# Nanobody substitutions against a thioredoxin-like fold protein

The target is a thioredoxin-like fold domain-containing protein from Alphaproteobacteria.

Target sequence: MKQTSKNTPLITRRAFVGAGAASAAFSILPTGALHADDMLENALSPRVIGNADAPIHVAEYYSMTCGHCADFHNNTYPKVKAKLIDEGIVRFELRPFPLDGLALRAHALVRAVPETKFFPLVKMLLAKQPVWARAADPVAELQKMARLAGIGTDEFNGIMQNRPLLEGIVNQRQKGIDQWRISSTPSFVVNDDSVLAGNMSYEEFAEALSAYGA

Starting nanobody, numbered sequentially: QVQLVESGGALVQPGGSLRLSCAASGFTDDILYMRWYRQAPGKEREWVAAIYSYTGSITYEDSVKGRFTISRDDARNTVYLQMNSLKPEDTAVYYCAANLWDDAGGLILDFDYQHWGQGTQVTVSS

In silico complex, binder last:
């Protein structure tokens, strides 16, 4: 029976000892159901790198199939990390903005792995974007890369069919549209104040942040 | 043929209530989400509320939060917008929209493509 709520006859009328008895019932909840809820919550939580006390927060809306996003991450982001993030100036967040169904799948893949593997996997997929995104069978190439990251076939297929995760990512894309009017990728929201649209060099990126003390 | 038909628009006084309906038919794919939009005279169309089909997750535009409630009736394939405490600035044509899962590969091929209803007029005036 696949249910997250208890439906055994022992749970509701035991409220007569509500002062304490309810806590014991919590400890008997199926571990699998709690792990599934925790995994979904974690997969949809913010993906942030850098010092939590950094004075500047940059949130990038990106698509895994966007060529300009790959270019930013391959050619500009390394200097951003070394000179701004690692130096404690910028806290950097990645927010999904899939432009197509293939991107949605790639976003689901990178968010379904343990959080500590998120940034390394995004880096690998964007570095190899031409190999998988323009392949004759892009989902099959994505699966090969998932296998290199230790994701077996059954897990990969489960991620591709995980409707709660996919809906959550689409909702995050829509929030970018509704709140920030994001219409292209990459786009950068700085300190929840302004939006910088488009790929840029490190020098352009750093100059745009100078208004915020970078 | 996918069809969305809105109904329930009317003239009401400020502080009044209305319930809009959006009846959906002709879908061969699962619905991803349904949204209400509105367009006031001379203004751009803006979103109002959304409901996601699998999770049931709901979101509202800030100016209607606490006054409007989106809900659905899966048996009737219908989405509702209960509008309370109506204000003159709520005057608009209200549209229902839907986005679908593409079952042919489990892909959404164009996130910005939505099926639209014809709209229903809501007028809030003393």
């Amino acid at each position: 029976m696949k249910q997250t709520s208890k439906n055994t006859p022992l749970i509701t009328r035991r409220a007569f000892v509500g002062a304490g008895a309810a806590s014991a019932a919590f400890s008997i909840l199926p571990t699998g159901a709690l792990h599934a809820d925790d995994m979904l919550e974690n997969a949809l939580s913010p993906r942030v790198i850098g010092n939590a006390d950094a004075p500047i927060h940059v949130a990038e809306y990106y698509s895994m199939t966007c060529g300009h996003c790959a270019d930013f991450h391959n050619n500009t982001y390394p200097k951003v990390k070394a000179k701004l993030i690692d130096e404690g100036i910028v806290r950097f967040e990645l927010r999904p903005f899939p432009l197509d169904g293939l991107a949605l799948r790639a976003h689901a893949l990178v968010r379904a792995v343990p959080e500590t593997k998120f940034f390394p996997l995004v880096k690998m997929l964007l570095a190899k974007q031409p190999v998988w995104a323009r392949a004759a069978d892009p989902v099959a190439e994505l699966q090969k890369m998932a296998r290199l990251a230790g994701i077996g076939t059954d897990e990969f297929n489960g991620i591709m069919q995980n409707r709660p995760l996919l809906e959550g990512i689409v909702n995050q894309r829509q929030k970018g549209i509704d709140q920030w009017r994001i219409s292209s990728t990459p786009s950068f929201v700085v300190n929840d104040d302004s939006v910088l649209a488009g790929n840029m060099s490190y020098e352009e990126f750093a100059e745009a942040l100078s208004a915020y003390g970078a | 043929q996918v069809q969305l038909v809105e109904s329930g628009g009317a003239l009401v006084q400020p502080g009044g209530s209305l319930r809009l309906s959006c009846a959906a038919s002709g879908f061969t794919d699962d619905i991803l989400y349904m949204r209400w939009y509105r367009q006031a005279p001379g203004k751009e169309r803006e979103w109002v509320a959304a409901i996601y089909s699998y999770t049931g997750s709901i979101t509202y535009e800030d100016s209607v939060k606490g006054r409007f409630t989106i809900s659905r009736d899966d048996a009737r394939n219908t989405v509702y917008l209960q509008m309370n405490s109506l204000k003159p600035e709520d005057t608009a044509v209200y549209y229902c929209a839907a986005n679908l899962w593409d079952d042919a590969g489990g892909l959404i091929l164009d996130f910005d493509y939505q099926h639209w209803g014809q709209g229903t007029q809501v007028t809030v005036s003393s």

All structures and binding effects described here are computed predictions, not measurements.

## CDR3 and its partner loops

The first mutant puts isoleucine in place of Leu107, which rests against target Gly101 and Arg105, and methionine in place of Phe111, which contacts target Pro98, Leu99, Asp100, Leu104, Val170 and Arg173. This CDR3 pair is predicted to reduce binding sharply. No reliable complex emerges, so neither substitution can be singled out.

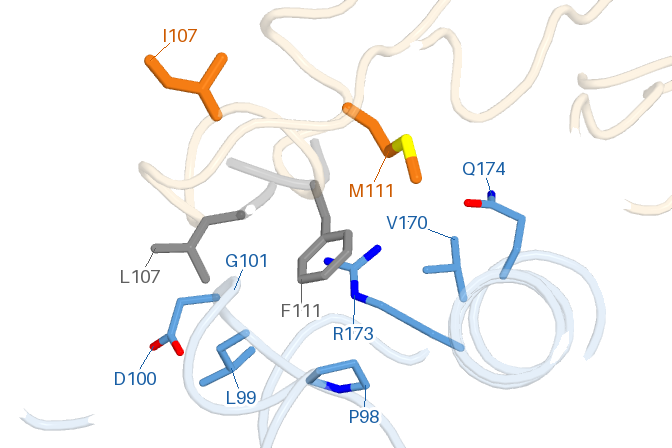
Methionine in place of Phe111 and isoleucine in place of Leu107, overlaid on the earlier pose, with old side chains gray, new ones orange, and target residues including Gly101 and Arg173 blue. These views use one predicted model apiece and draw its polar contacts as dashes; some don't hold up in repeat predictions, and the text doesn't count them.

Isoleucine in place of Leu107 next accompanies isoleucine in place of Leu32, a CDR1 residue touching target Glu167 and Val170. This mutant is expected to bind much more weakly than the running best. Its placement is uncertain. Both substitutions preserve hydrophobicity, suggesting that side-chain shape matters at one site or both.

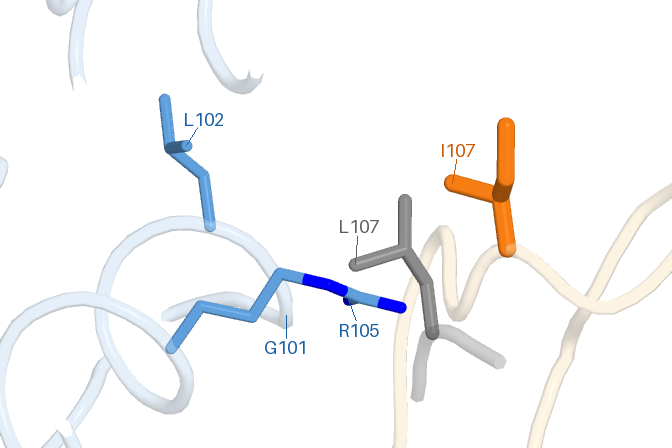
Isoleucine in place of Leu107, overlaid on the earlier pose near target Gly101, Leu102 and Arg105.

Phenylalanine in place of Ser53, a CDR2 residue grazing target Glu167, is combined with isoleucine in place of Leu107 and methionine in place of Phe111. The modelled nanobody ends up binding about as well as before, and the starting design is retained. In a shifted pose, Phe53 still grazes target Glu167, Ile107 meets target Leu104, and Met111 only brushes target Arg173. As the sole difference from the first mutant, Phe53 appears to offset the CDR3 pair's cost.

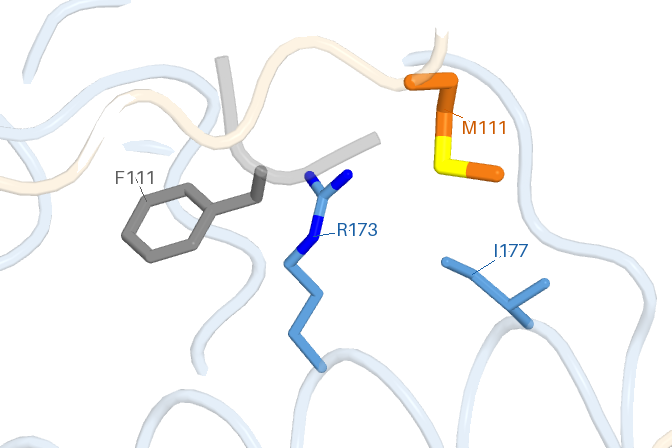
Methionine in place of Phe111 near target Arg173 and Ile177, with the old binder overlaid on the new pose.

Alanine in place of Leu107 shortens the side chain lying against target Gly101 and Arg105. Relative to the running best, predicted binding deteriorates severely. No dependable pose remains, plausibly because a methyl group buries too little surface here.

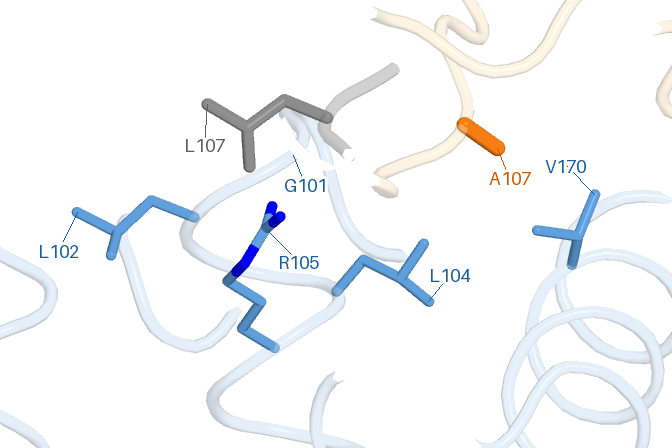
Alanine in place of Leu107, overlaid on the earlier pose near target Gly101, Leu102 and Arg105.

## CDR1 and CDR3 around target Val170

One mutant combines tyrosine in place of Leu32, serine in place of Arg35 and tyrosine in place of Gly105. Leu32 touches target Glu167 and Val170, Arg35 contacts target Gln174 and forms a salt bridge with target Asp178, and Gly105 has no stable partner. The prediction is a large reduction in binding. The complex is unresolved; lost charge pairing or crowding by either ring could contribute.

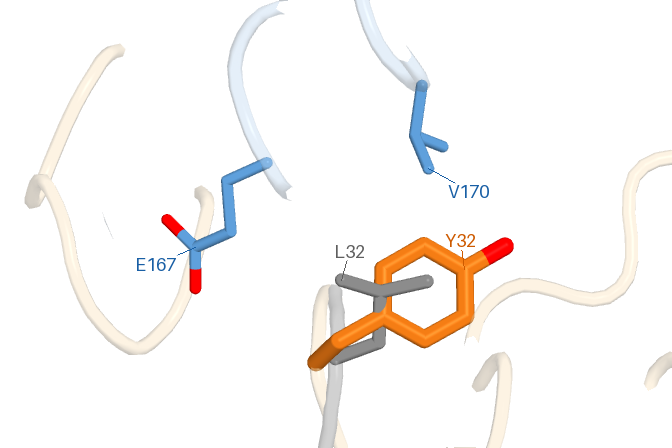
Tyrosine in place of Leu32, overlaid on the earlier pose beside target Glu167 and Val170.

Isoleucine in place of Leu32 and methionine in place of Phe111 alter side chains that both touch target Val170. Much weaker binding than the running best is expected. No trustworthy pose results, perhaps because packing around that valine is disturbed.

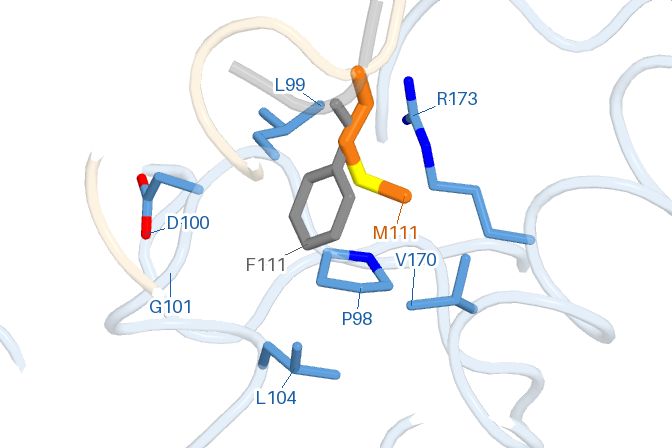
Methionine in place of Phe111 among target Pro98, Leu99, Val170 and Arg173.

## The loops along the target helix

Leucine in place of Tyr52 removes a CDR2 ring that lies against target Glu167 and Asn171 and hydrogen-bonds to the latter. The nanobody ends up with far worse predicted binding. It cannot be placed reliably, probably because leucine offers neither the flat surface nor the hydroxyl suited to this polar stretch.

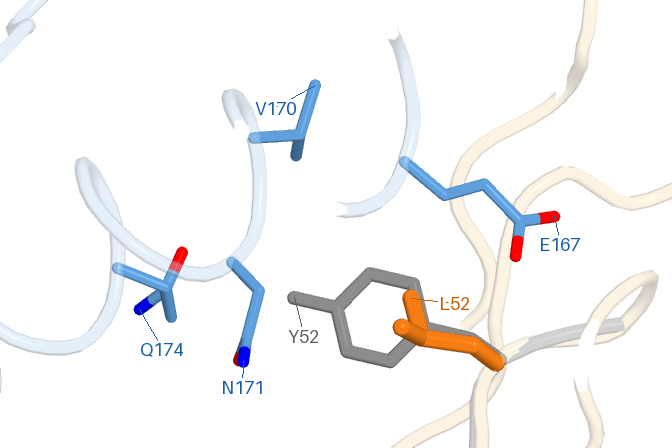
Leucine in place of Tyr52, overlaid on the earlier pose near target Glu167, Val170 and Asn171.

Tyrosine in place of Asp30, which forms a salt bridge with target Arg163, comes with valine in place of Leu107, which contacts target Gly101 and Arg105. Computed binding deteriorates greatly against the running best. No clear arrangement emerges, and either the missing charge or the shorter side chain could be responsible.

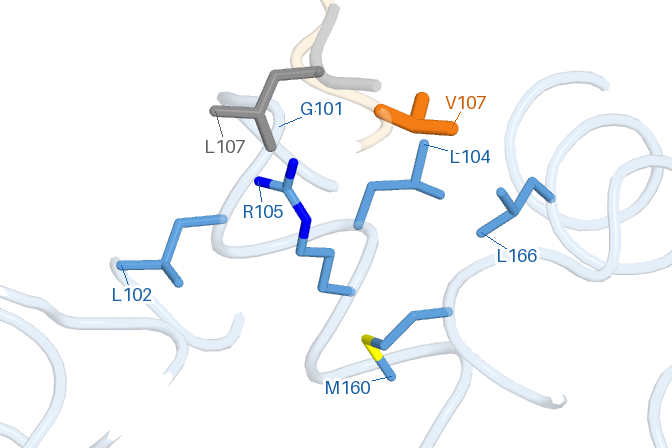
Valine in place of Leu107 near target Gly101, Leu102 and Arg105.

Phenylalanine in place of Ser53, at the fringe of target Glu167, is now tested alone. It is predicted to enhance binding, and this mutant becomes the running best. The ring only skims the same glutamate, so its direct contacts do not explain the gain.

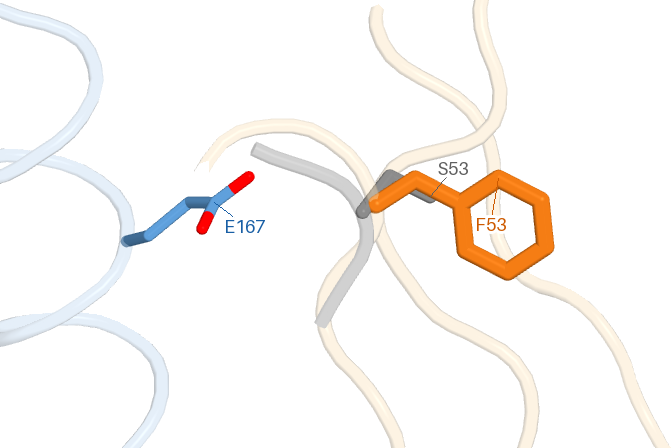
Phenylalanine in place of Ser53 beside target Glu167.

## CDR3 packing and the surrounding contacts

On the Phe53 background, lysine in place of Asn99 joins isoleucine in place of Leu107 and methionine in place of Phe111. Here Asn99 has no persistent contact, Leu107 touches target Leu102 and Val139, and Phe111 meets target Pro98, Leu99, Asp100, Val170 and Arg173. Stronger binding than the running best is expected, and all three substitutions are carried forward.

Ile107 keeps the leucine's partners, while Met111 keeps the phenylalanine's except target Val170 and adds a backbone hydrogen bond to target Arg173. Binder Tyr33 gains target Gln174, Trp47 loses its hydrogen bond to target Asp178, and Tyr52 leaves target Val170. Only Lys99 distinguishes this design from the earlier triple mutant that matched the start, so it appears to help indirectly, perhaps through loop conformation.

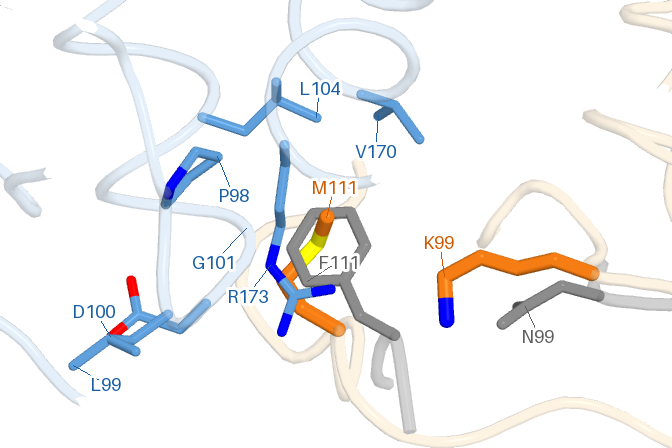
Methionine in place of Phe111 and lysine in place of Asn99, with target Pro98, Leu99, Asp100 and Arg173.

The next mutant has lysine in place of Leu32, histidine in place of Tyr54 and glycine in place of Trp101. Leu32 touches target Val170; Tyr54 covers target Arg163 and Pro164 and bonds through its backbone to target Glu167; Trp101 contacts target Arg163, Leu166 and Glu167. The modelled nanobody ends up binding far worse. No credible pose is found, plausibly because all three substitutions reduce nonpolar packing along the helix.

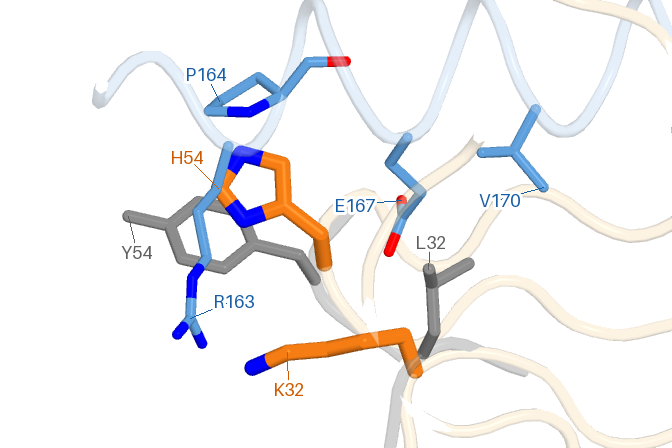
Histidine in place of Tyr54 and lysine in place of Leu32, overlaid on the earlier pose near target Arg163, Pro164 and Val170.

Threonine in place of Ser57, which hydrogen-bonds to target Asn171, is paired with aspartate in place of Ala104, which lacks a lasting contact. Predicted binding improves, and both substitutions enter the running best. Neither new residue engages the target steadily. However, Tyr52 regains target Val170, Trp101 reaches target Leu104, and Ile107 forms a backbone-to-backbone hydrogen bond with target Gly101. Tyr33 loses target Gln174, while Thr55 and Trp101 stop packing against target Glu167. The gain may reflect resettled loops and cannot be assigned to either substitution.

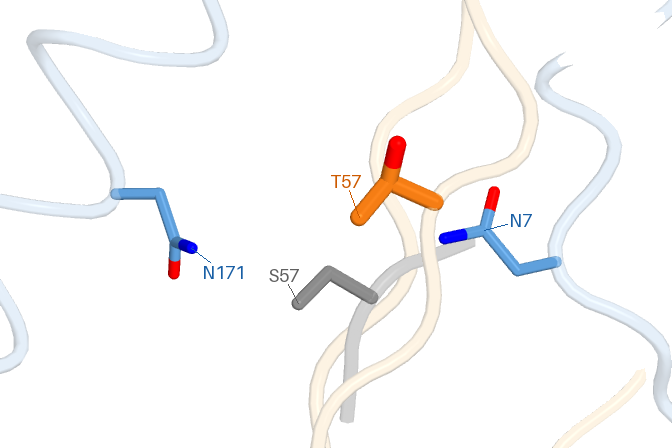
Threonine in place of Ser57, with target Asn7 and Asn171.

Lysine in place of both Leu32 and Trp101 is combined with tyrosine in place of Met111. Leu32 meets target Val170, and Trp101 meets target Leu104, Arg163 and Leu166. Met111 spans target Pro98 to Asp100, Val170 and Arg173, with backbone hydrogen bonds to target Leu99 and Arg173. These substitutions are predicted to reduce binding drastically. The pose is undetermined; charges on hydrophobic patches or a poorly accommodated tyrosine could explain the loss.

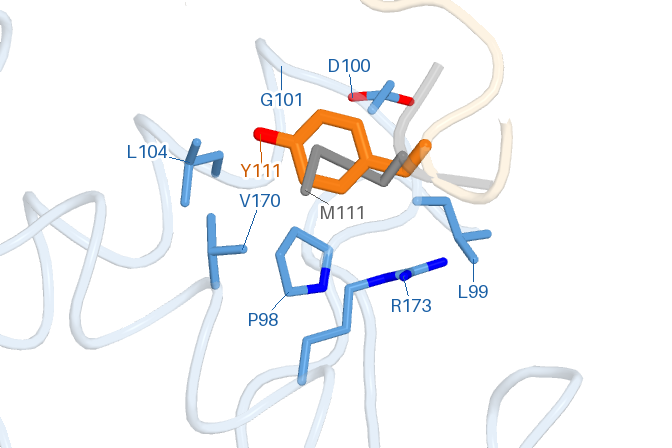
Tyrosine in place of Met111, overlaid on the earlier pose near target Leu99, Val170 and Arg173.

## Polar contacts and loop glycines

Another mutant carries tyrosine in place of Arg35, isoleucine in place of Tyr52 and methionine in place of Gly105. The old residues respectively supply a salt bridge to target Asp178, hydrogen bonds to target Asn171 and a backbone hydrogen bond to target Arg105. Binding is expected to be far weaker than for the running best. No convincing complex forms, consistent with the loss of polar partners, although the individual effects cannot be separated.

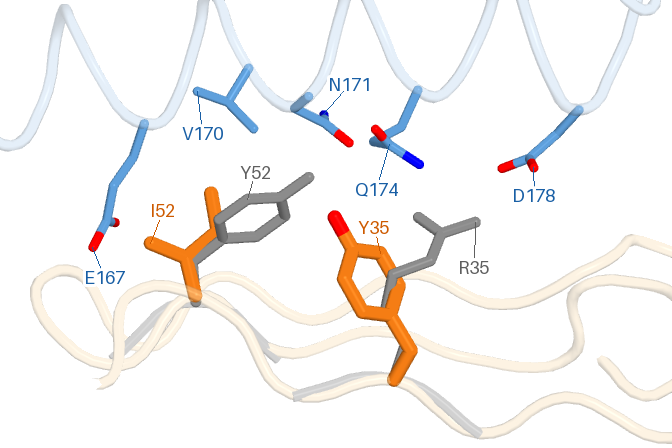
Isoleucine in place of Tyr52 and tyrosine in place of Arg35, overlaid on the earlier pose near target Asn171, Gln174 and Asp178.

As for alanine in place of Gly56, a CDR2 residue without a consistent target contact, predicted binding ends up about as before. The added methyl also finds no stable partner, which may explain the tolerance. The running best keeps Gly56.

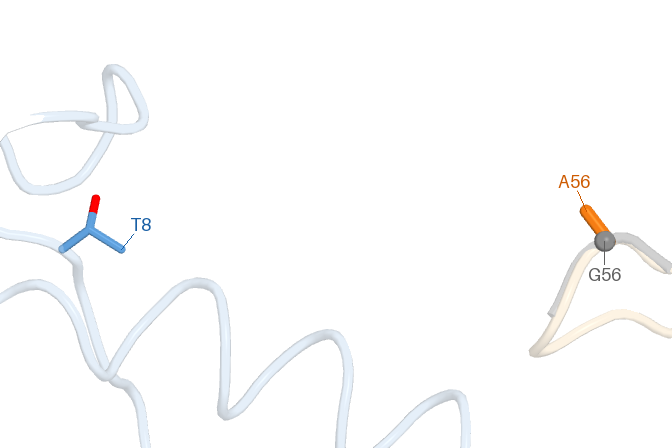
Alanine in place of Gly56, with target Thr8.

Lysine in place of Gly105 changes a residue whose backbone bonds to target Arg105. Relative to the running best, computed binding deteriorates. The pose moves and that bond disappears, along with Trp101's contact with target Leu104 and Ile107's backbone bonds to target Gly101 and Leu102. The loop may need glycine's flexibility, or the target arginine may repel the lysine.

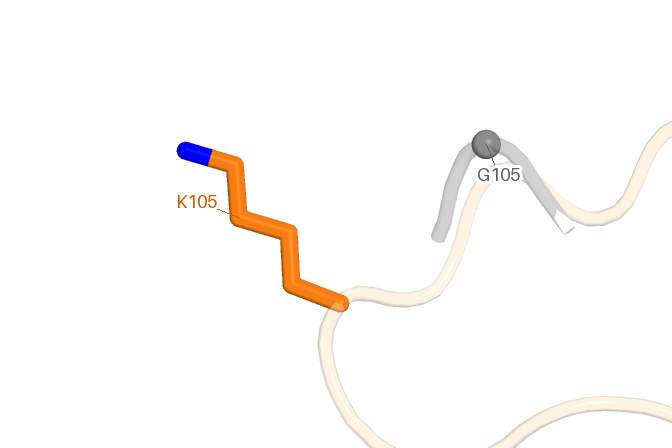
Lysine in place of Gly105, with the old binder overlaid on the new pose.

## The whole interface

The best design carries Phe53, Thr57, Lys99, Asp104, Ile107 and Met111. It is predicted to bind far better than the start, with a confidently modelled interface.

Final sequence: QVQLVESGGALVQPGGSLRLSCAASGFTDDILYMRWYRQAPGKEREWVAAIYFYTGTITYEDSVKGRFTISRDDARNTVYLQMNSLKPEDTAVYYCAAKLWDDDGGIILDMDYQHWGQGTQVTVSS

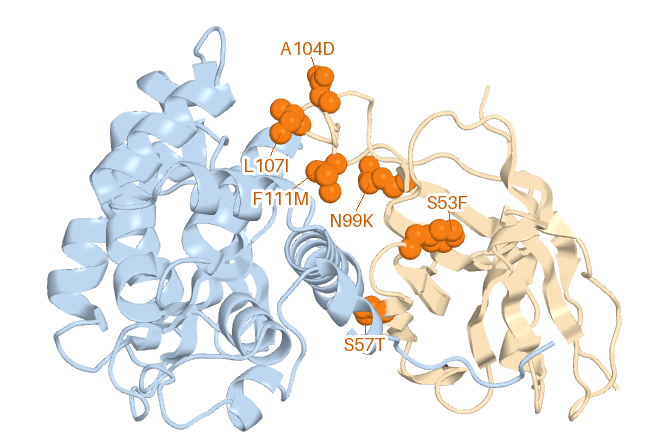
The final complex, with the target pale blue, the binder pale orange and side chains that differ from the start as orange spheres.

Along the target helix from Arg163 to Asp178, the predictions favor hydrophobic and aromatic packing from binder Leu32, Tyr33, Tyr54 and Trp101, plus hydrogen bonding from Tyr52 and Thr55. Complementary charges flank this surface: binder Asp30, Arg35, Glu44 and Asp112 pair with target Arg163, Asp178, Arg181 and Arg173, respectively.

In CDR3, they favor glycine at 105 and sizeable nonpolar side chains at 107 and 111, with backbone hydrogen bonds to target Leu99, Gly101, Leu102 and Arg105. Context matters, since Ile107 and Met111 fare poorly as a pair on the starting design but well alongside Phe53 and Lys99. The predictions disfavor alanine at binder position 107, leucine at 52 and lysine at 105. On the less specific evidence of combined substitutions, they also argue against removing salt bridges or putting charges at positions 32 and 101.